User: The target is a BSD domain-containing protein from Prymnesiophyceae: MGSEHSVFLPPWEAETEAEKARADDFRAAVKSLSNSTANFLVPHVLSSDPAFTWDWVEHRPFAEAAYQSDERLTKLIPRLVPSRISEEDFWRNYFSHVFAVKRRFEAEAAAPEPSDVAPSCSSAASGAGV

The starting nanobody, numbered sequentially along its chain, is: QVQLVESGGGLVQAGDSLRLSCAASGLTVGTSVMGWFRQAPGREREFVASISYSGRTIYGTDSVKGRFAISRDNAKNTMYLQMNSLKPEDTAVYYCAARRASPTGTRYEYWGQGTQVTVSS

Folding the sequences together gives this model.
């Protein structure tokens, strides 16, 4: 669909209020994942968490967006794929580390500052989209 | 500016079928994750089914999976829930919901007003 109206953004684009509140930090954290080959060869421990969902068909548009927007990924993929890891596992491992960054930002936003505001449960009906 | 409008609810008898519709404006059904939820009196809202931008479908329980079918028509920007072999336990307000495509997000952002489905025995 039209390039200027793409729905599928790179994973470093902030989505939640926690991420938007610190959008530059969030972008930097996710983009820094391409600085280490380990983030593509080794899954994050949270990949076993039921909240981490993986479906290559569903993730491919976001992988494509990342690939088109990050020179490090463009240079890294031919070095590792397919010789050291399959393309699907390369991206699965990457997105497991993205998930961990997103989890960290949510946790940091919920942590009590040494402050007068209790951490709140998210209002409302989060639906199970799983 | 996003609006989801459900229709097709009503009063039916056990064993009947109904098809619910969710007409969307302000977002594109074919590039979103669309879902149906329901809430019976005195109970928490529960997930019924979803269809993602890839066409993948998920059902909330085995009972629903065997009787309900979620679908969409991208040209009409509309999602459907075909409900067959209805039971009194399916009586609820049914809500259309939508969320943006996201590799990790699961929170539904947009909700319709709901349509009542009542199944008498």
């Amino acid at each position: 669909m039209g390039s200027e109206h793409s729905v599928f953004l790179p994973p470093w684009e902030a989505e939640t209020e926690a991420e938007k509140a610190r959008a530059d930090d969030f972008r930097a954290a996710v983009k820094s994942l391409s600085n280490s080959t380990a983030n593509f060869l080794v899954p994050h421990v949270l990949s076993s968490d039921p909240a981490f969902t993986w479906d290559w068909v569903e993730h491919r548009p976001f992988a494509e967006a990342a690939y088109q927007s990050d020179e490090r990924l463009t240079k890294l993929i031919p070095r590792l794929v397919p010789s050291r890891i399959s393309e699907e596992d390369f991206w699965r491992n990457y997105f497991s580390h993205v998930f961990a960054v997103k989890r960290r930002f949510e946790a940091e936003a919920a942590a009590p500052e040494p402050s007068d505001v209790a951490p709140s449960c998210s209002s409302a009906a989060s639906g199970a989209g799983v | 500016q996003v609006q989801l409008v459900e229709s097709g609810g009503g009063l039916v008898q056990a064993g009947d079928s109904l098809r619910l519709s969710c007409a969307a404006s302000g977002l594109t059904v074919g590039t979103s994750v669309m879902g149906w939820f329901r809430q019976a009196p005195g109970r928490e809202r529960e997930f019924v089914a979803s269809i993602s931008y890839s066409g993948r479908t998920i059902y909330g329980t085995d009972s629903v999976k065997g009787r309900f079918a979620i679908s969409r028509d991208n040209a009409k920007n509309t999602m459907y829930l075909q409900m067959n072999s209805l039971k009194p336990e399916d009586t609820a307000v049914y809500y259309c919901a939508a969320r943006r495509a996201s590799p990790t997000g699961t929170r539904y952002e947009y909700w319709g007003q709901g349509t009542q489905v009542t199944v008498s025995s």

Expert: All the structures and outcomes that follow are computed predictions, not measurements.

User: What does R107Y do in the binder's CDR3?

Expert: It is predicted to be deleterious. R107 has no stable contact with the target, yet with tyrosine there the complex cannot be modelled reliably. The contacts don't explain why. The starting design remains the template, the best design so far, on which each variant is built.

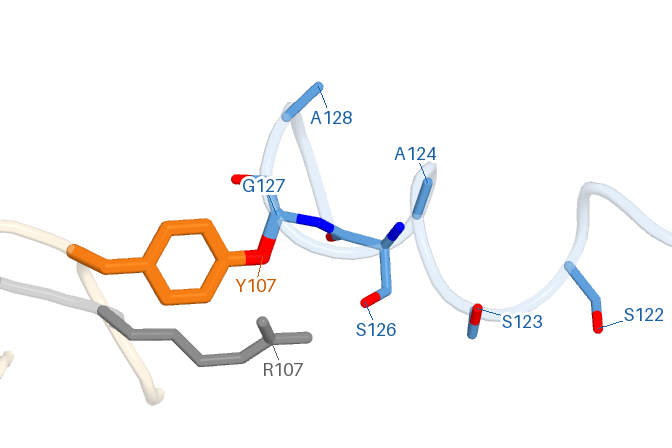
R107Y near target S122 to A124 and S126 to A128, with the old side chain gray, the new one orange and target residues blue. The close-ups each come from a single predicted structure, whose polar contacts are dashed; a bond that most other predictions lack is treated as absent in the text.

User: How about S52V+A101V+R107K?

Expert: This variant ranks lower, with no dependable binding mode. In the template, CDR2's S52 hydrogen-bonds to target E58, CDR3's A101 rests against target F8, and R107 makes no lasting contact. Valine cannot supply the serine's hydrogen bond and might crowd F8 at 101, but no single substitution can be blamed.

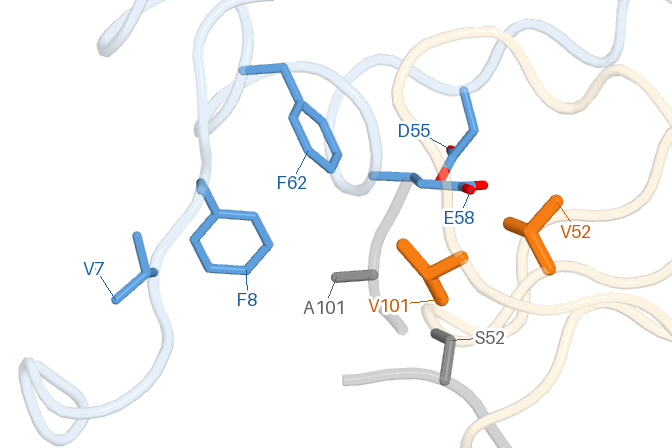
S52V and A101V with target V7, F8, D55, E58 and F62.

User: And R100W, in CDR3?

Expert: That is expected to hurt. R100 has no consistent target partner in the template, but the tryptophan variant finds no reliable placement. No lost contact accounts for this, though the bulky ring might disturb the loop.

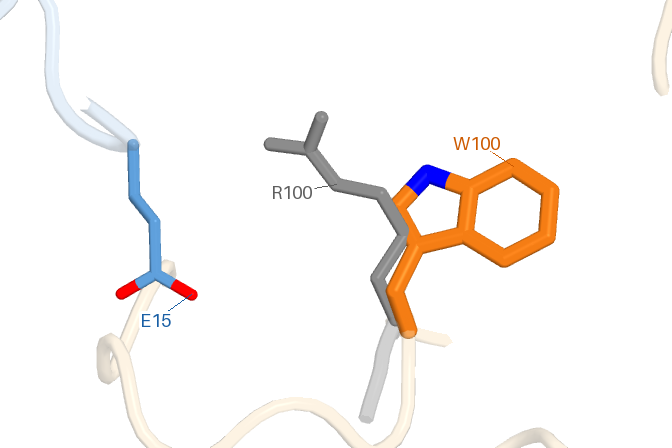
R100W overlaid on the template's pose, near target E15.

User: What happens with Y53T+R56N+S102T?

Expert: The variant ranks worse, and its docking is uncertain. All three positions engage the target in the template. CDR2's Y53 lies against F8 and E58 and hydrogen-bonds to E58, R56 forms a salt bridge with D55, and CDR3's S102 hydrogen-bonds to E15. Losing the ring or the positive charge could matter, but the effects can't be separated.

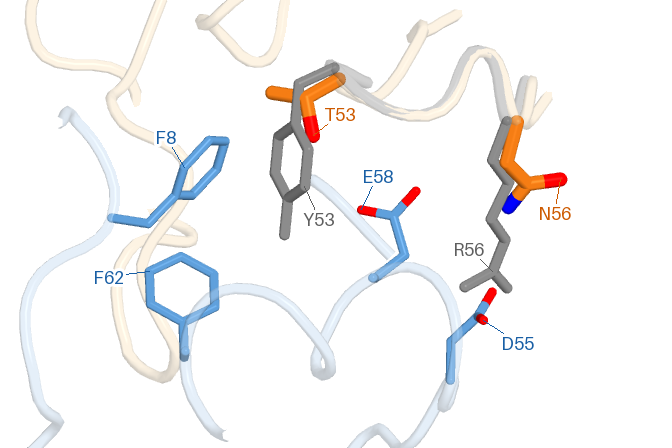
Y53T and R56N overlaid on the template's pose, with target F8, D55, E58 and F62.

User: What about T104Y in CDR3?

Expert: The modelled interface improves. Threonine touches only target K102, whereas tyrosine also reaches target F52, F95, V98 and F99 and hydrogen-bonds to the F95 backbone. The large ring probably helps by covering this hydrophobic patch. The binder also shifts, bringing its T31 against target F8 and its P103 against target H59. This variant becomes the template.

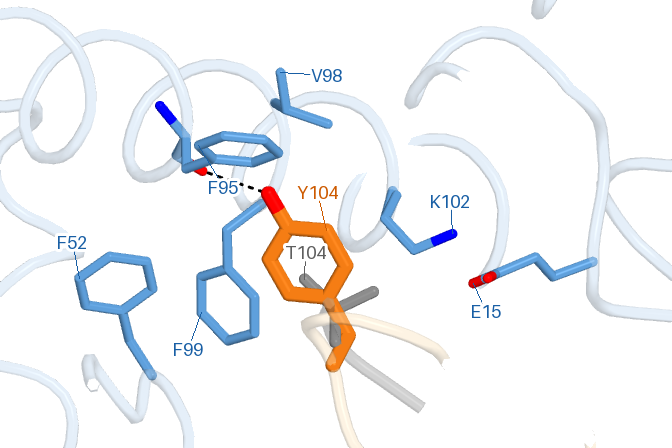
T104Y with target E15, F52, F95, V98, F99 and K102.

User: Next, Y53W in CDR2?

Expert: It is predicted to be beneficial. Like tyrosine, tryptophan nestles against target F8, E58 and F62 and hydrogen-bonds to the E58 backbone. The bond to the E58 side chain goes, as does binder Y104's contact with target F52. I infer that a broader ring between the two phenylalanines is worth more than the hydroxyl. W53 is carried forward.

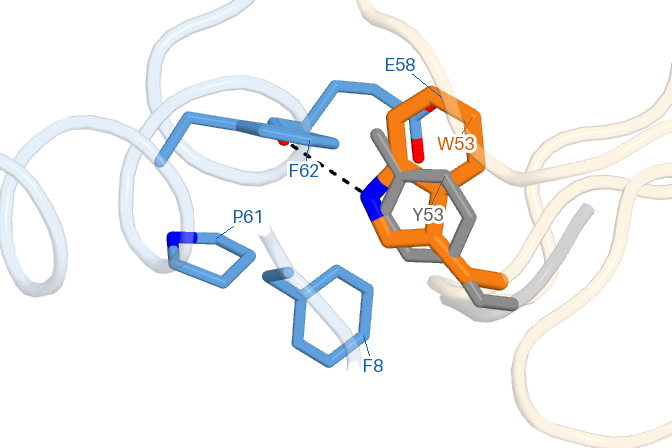
Y53W with target F8, E58, P61 and F62.

User: How does the neighboring S54L fare?

Expert: It ranks far lower. Serine hydrogen-bonds to target E58, while leucine only leans on V57 and E58, and binder W53 loses its bond to the E58 backbone too. New contacts, including a salt bridge from binder R56 to E58, don't compensate. The site seems to prefer a small polar side chain, so S54 stays.

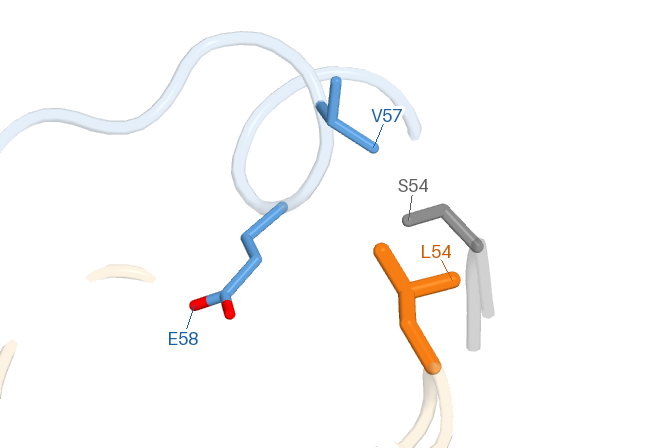
S54L with target V57 and E58.

User: And R100K?

Expert: The modelled interface deteriorates. In this template R100 sits near the like charge of target K20. Lysine has no persistent contact, the binder moves, and its Y104 picks up packing with target F95. These changes don't explain the decline, but positive charge alone appears insufficient at 100.

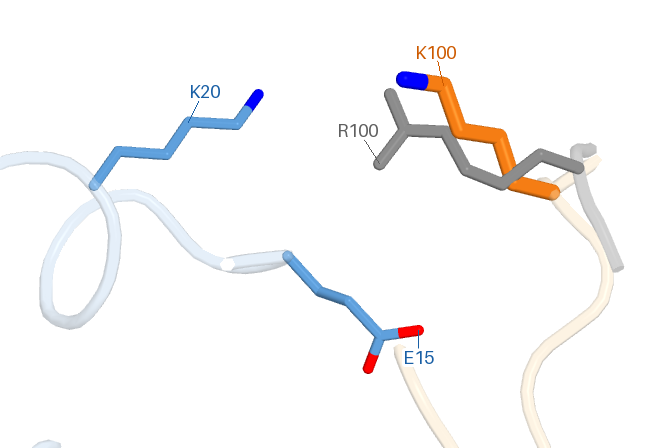
R100K with target E15 and K20.

User: What comes of T31F+S102T+Y104A?

Expert: It ranks much worse, and no trustworthy complex emerges. In the template, CDR1's T31 touches target F8, S102 bonds to target E15, and Y104 covers target V98, F99 and K102 while bonding to the F95 backbone. Alanine can replace neither the ring nor its hydroxyl, though the other two substitutions may also contribute.

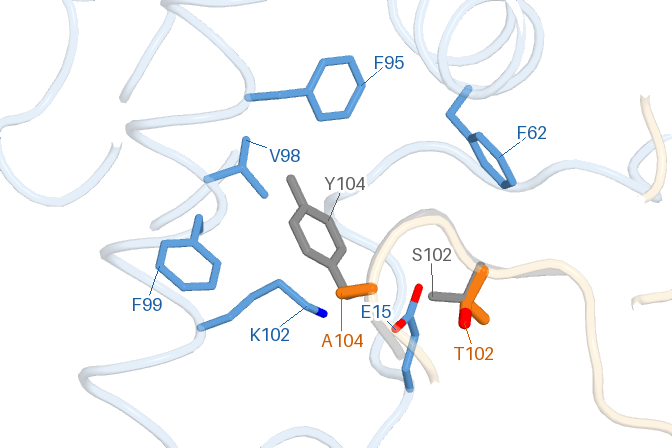
S102T and Y104A with target E15, F62, F95, V98, F99 and K102.

User: How about S52D+W53R+A101L?

Expert: This is predicted to be strongly deleterious, leaving the binding mode unresolved. Aspartate puts a negative charge where S52 bonds to the acidic target E58. Arginine removes the ring between target F8 and F62, and leucine adds bulk where A101 meets F8. Any of these could be responsible.

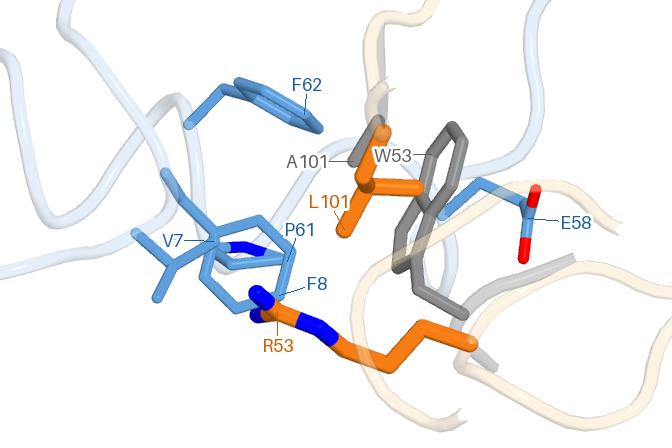
W53R and A101L overlaid on the template's pose, with target V7, F8, E58, P61 and F62.

User: What does S52R+P103L+T106L do?

Expert: It ranks higher. R52 replaces serine's hydrogen bond to target E58 with a salt bridge and also bonds to the target's G129 backbone. In CDR3, L103 keeps proline's contacts with target H59 and F62 and adds E58 and F95. L106 packs against target E15, which threonine only grazes. The binder repositions, and its S50 and Y108 bond to the backbone of target V130. Charge pairing and fuller hydrophobic packing are plausible reasons, though neither is isolated. All three substitutions enter the template.

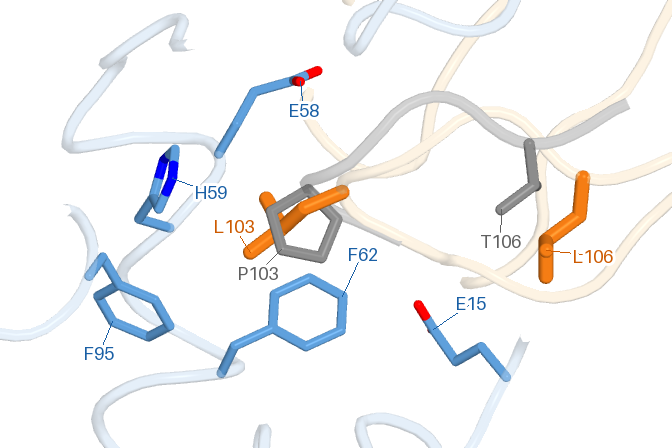
P103L and T106L with target E15, E58, H59, F62 and F95.

User: And S102P in CDR3?

Expert: It is expected to hurt badly. Proline still touches target E15 but cannot donate serine's hydrogen bond. The binder shifts, and although its Y104 gains target F52 and H59, its F47, S50 and R52 lose contacts with target G129 and V130. Proline's rigid backbone may reshape the loop.

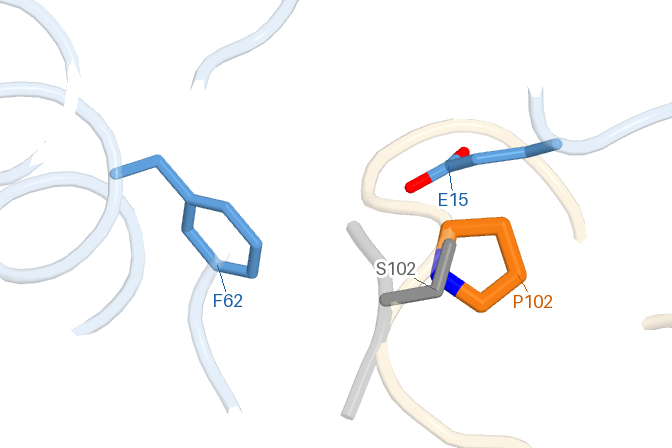
S102P with target E15 and F62.

User: What about R100K+L103I+Y108S, all in CDR3?

Expert: The modelled interface deteriorates sharply. R100 by now forms a salt bridge with target E15, which lysine doesn't keep. I103 retains target H59 and F62 but not E58 or F95, and S108 gives up tyrosine's hold on target V130. As the binder moves, its F47, S50 and R52 also let go of the target's tail. R100K ranks lower alone on an earlier template, but its share here is unknown.

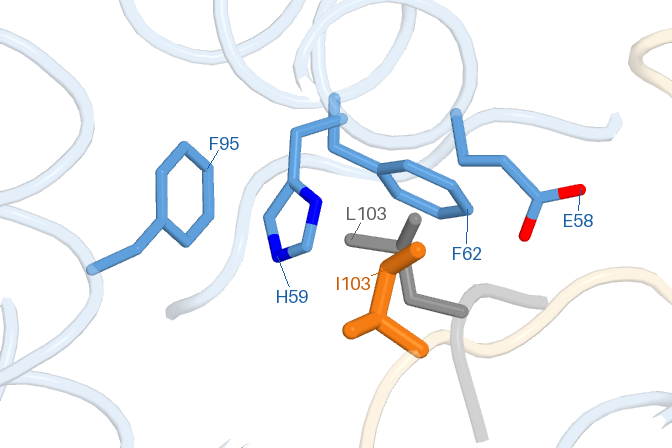
L103I with target E58, H59, F62 and F95.

User: How does S102T+L103K+G105R fare?

Expert: It ranks far lower, with no credible docking. Lysine brings a charge to where L103 meets target H59, F62 and F95, and arginine adds bulk where G105 brushes the target's tail. S102T alters a partner of target E15. Every variant containing it ranks lower, but it never appears alone, so its role stays open.

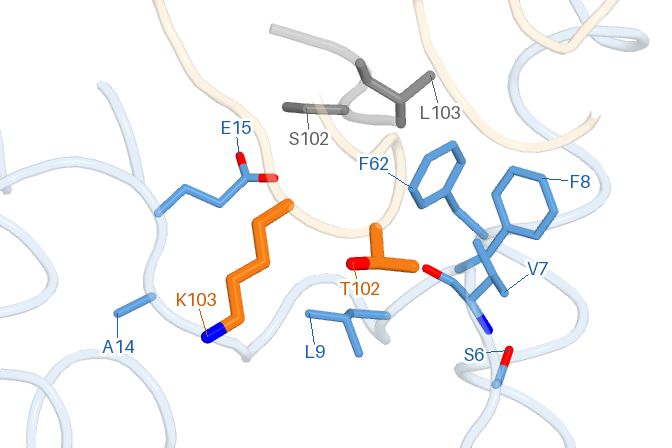
S102T and L103K overlaid on the template's pose, with target S6 to L9, A14, E15 and F62.

User: And T31R+Y104S+L106T?

Expert: This is predicted to be beneficial and becomes the template. R31 keeps threonine's contact with target F8 and trades V7 for a hydrogen bond to the target's S6 backbone. S104 gives up tyrosine's packing against target F99 and K102 and instead hydrogen-bonds to E15 and K102. T106 lies against target A128 rather than E15. Binder V2 and T28 gain target H5 and S6, while S102's bond to E15 and L103's contact with E58 lapse. The new polar contacts may outweigh the lost ring, but the credit belongs to the whole set.

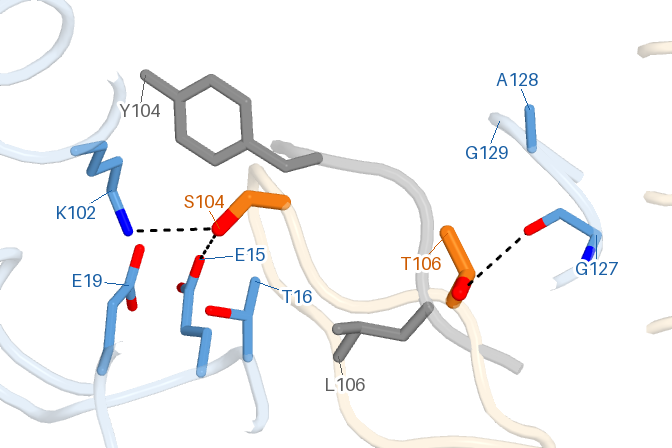
Y104S and L106T with target E15, T16, E19, K102 and G127 to G129.

User: Which design is best overall?

Expert: That last variant, which carries T31R+S52R+Y53W+P103L+T104S relative to the start. It ranks far better than the starting design, and its interface is predicted with confidence.

Its sequence is: QVQLVESGGGLVQAGDSLRLSCAASGLTVGRSVMGWFRQAPGREREFVASIRWSGRTIYGTDSVKGRFAISRDNAKNTMYLQMNSLKPEDTAVYYCAARRASLSGTRYEYWGQGTQVTVSS

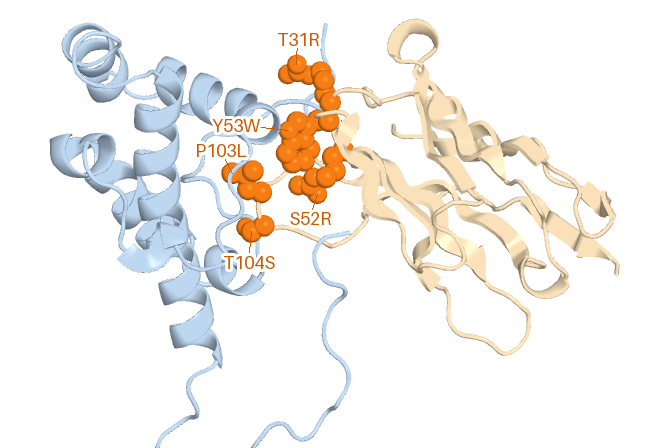
The final complex, with the target pale blue, the binder pale orange and side chains that differ from the start as orange spheres.

User: So what does this target want from a binder?

Expert: The predictions favor hydrophobic packing bordered by polar partners for the target's glutamates. Binder 53 suits a large aromatic between target F8 and F62, with a small A101 also against F8 and L103 against H59, F62 and F95. Target E58 pairs with binder R52 and the hydroxyl of S54. Position 104 can work in two ways, as tyrosine on the patch around target F99 or, alongside R31 and T106, as serine bonding to target E15 and K102.

The target's terminal loops add anchors, often through their backbone. Binder T28, R31, R100 and Y110 hold the stretch from E4 to L9, while F47, R99 and Y108 hold V130.

The predictions argue against leucine at 54, proline at 102, tryptophan or lysine at 100, and tyrosine at 107. An acid at 52 or a charge at 53 or 103 also looks unfavorable, though that evidence comes only from combined substitutions.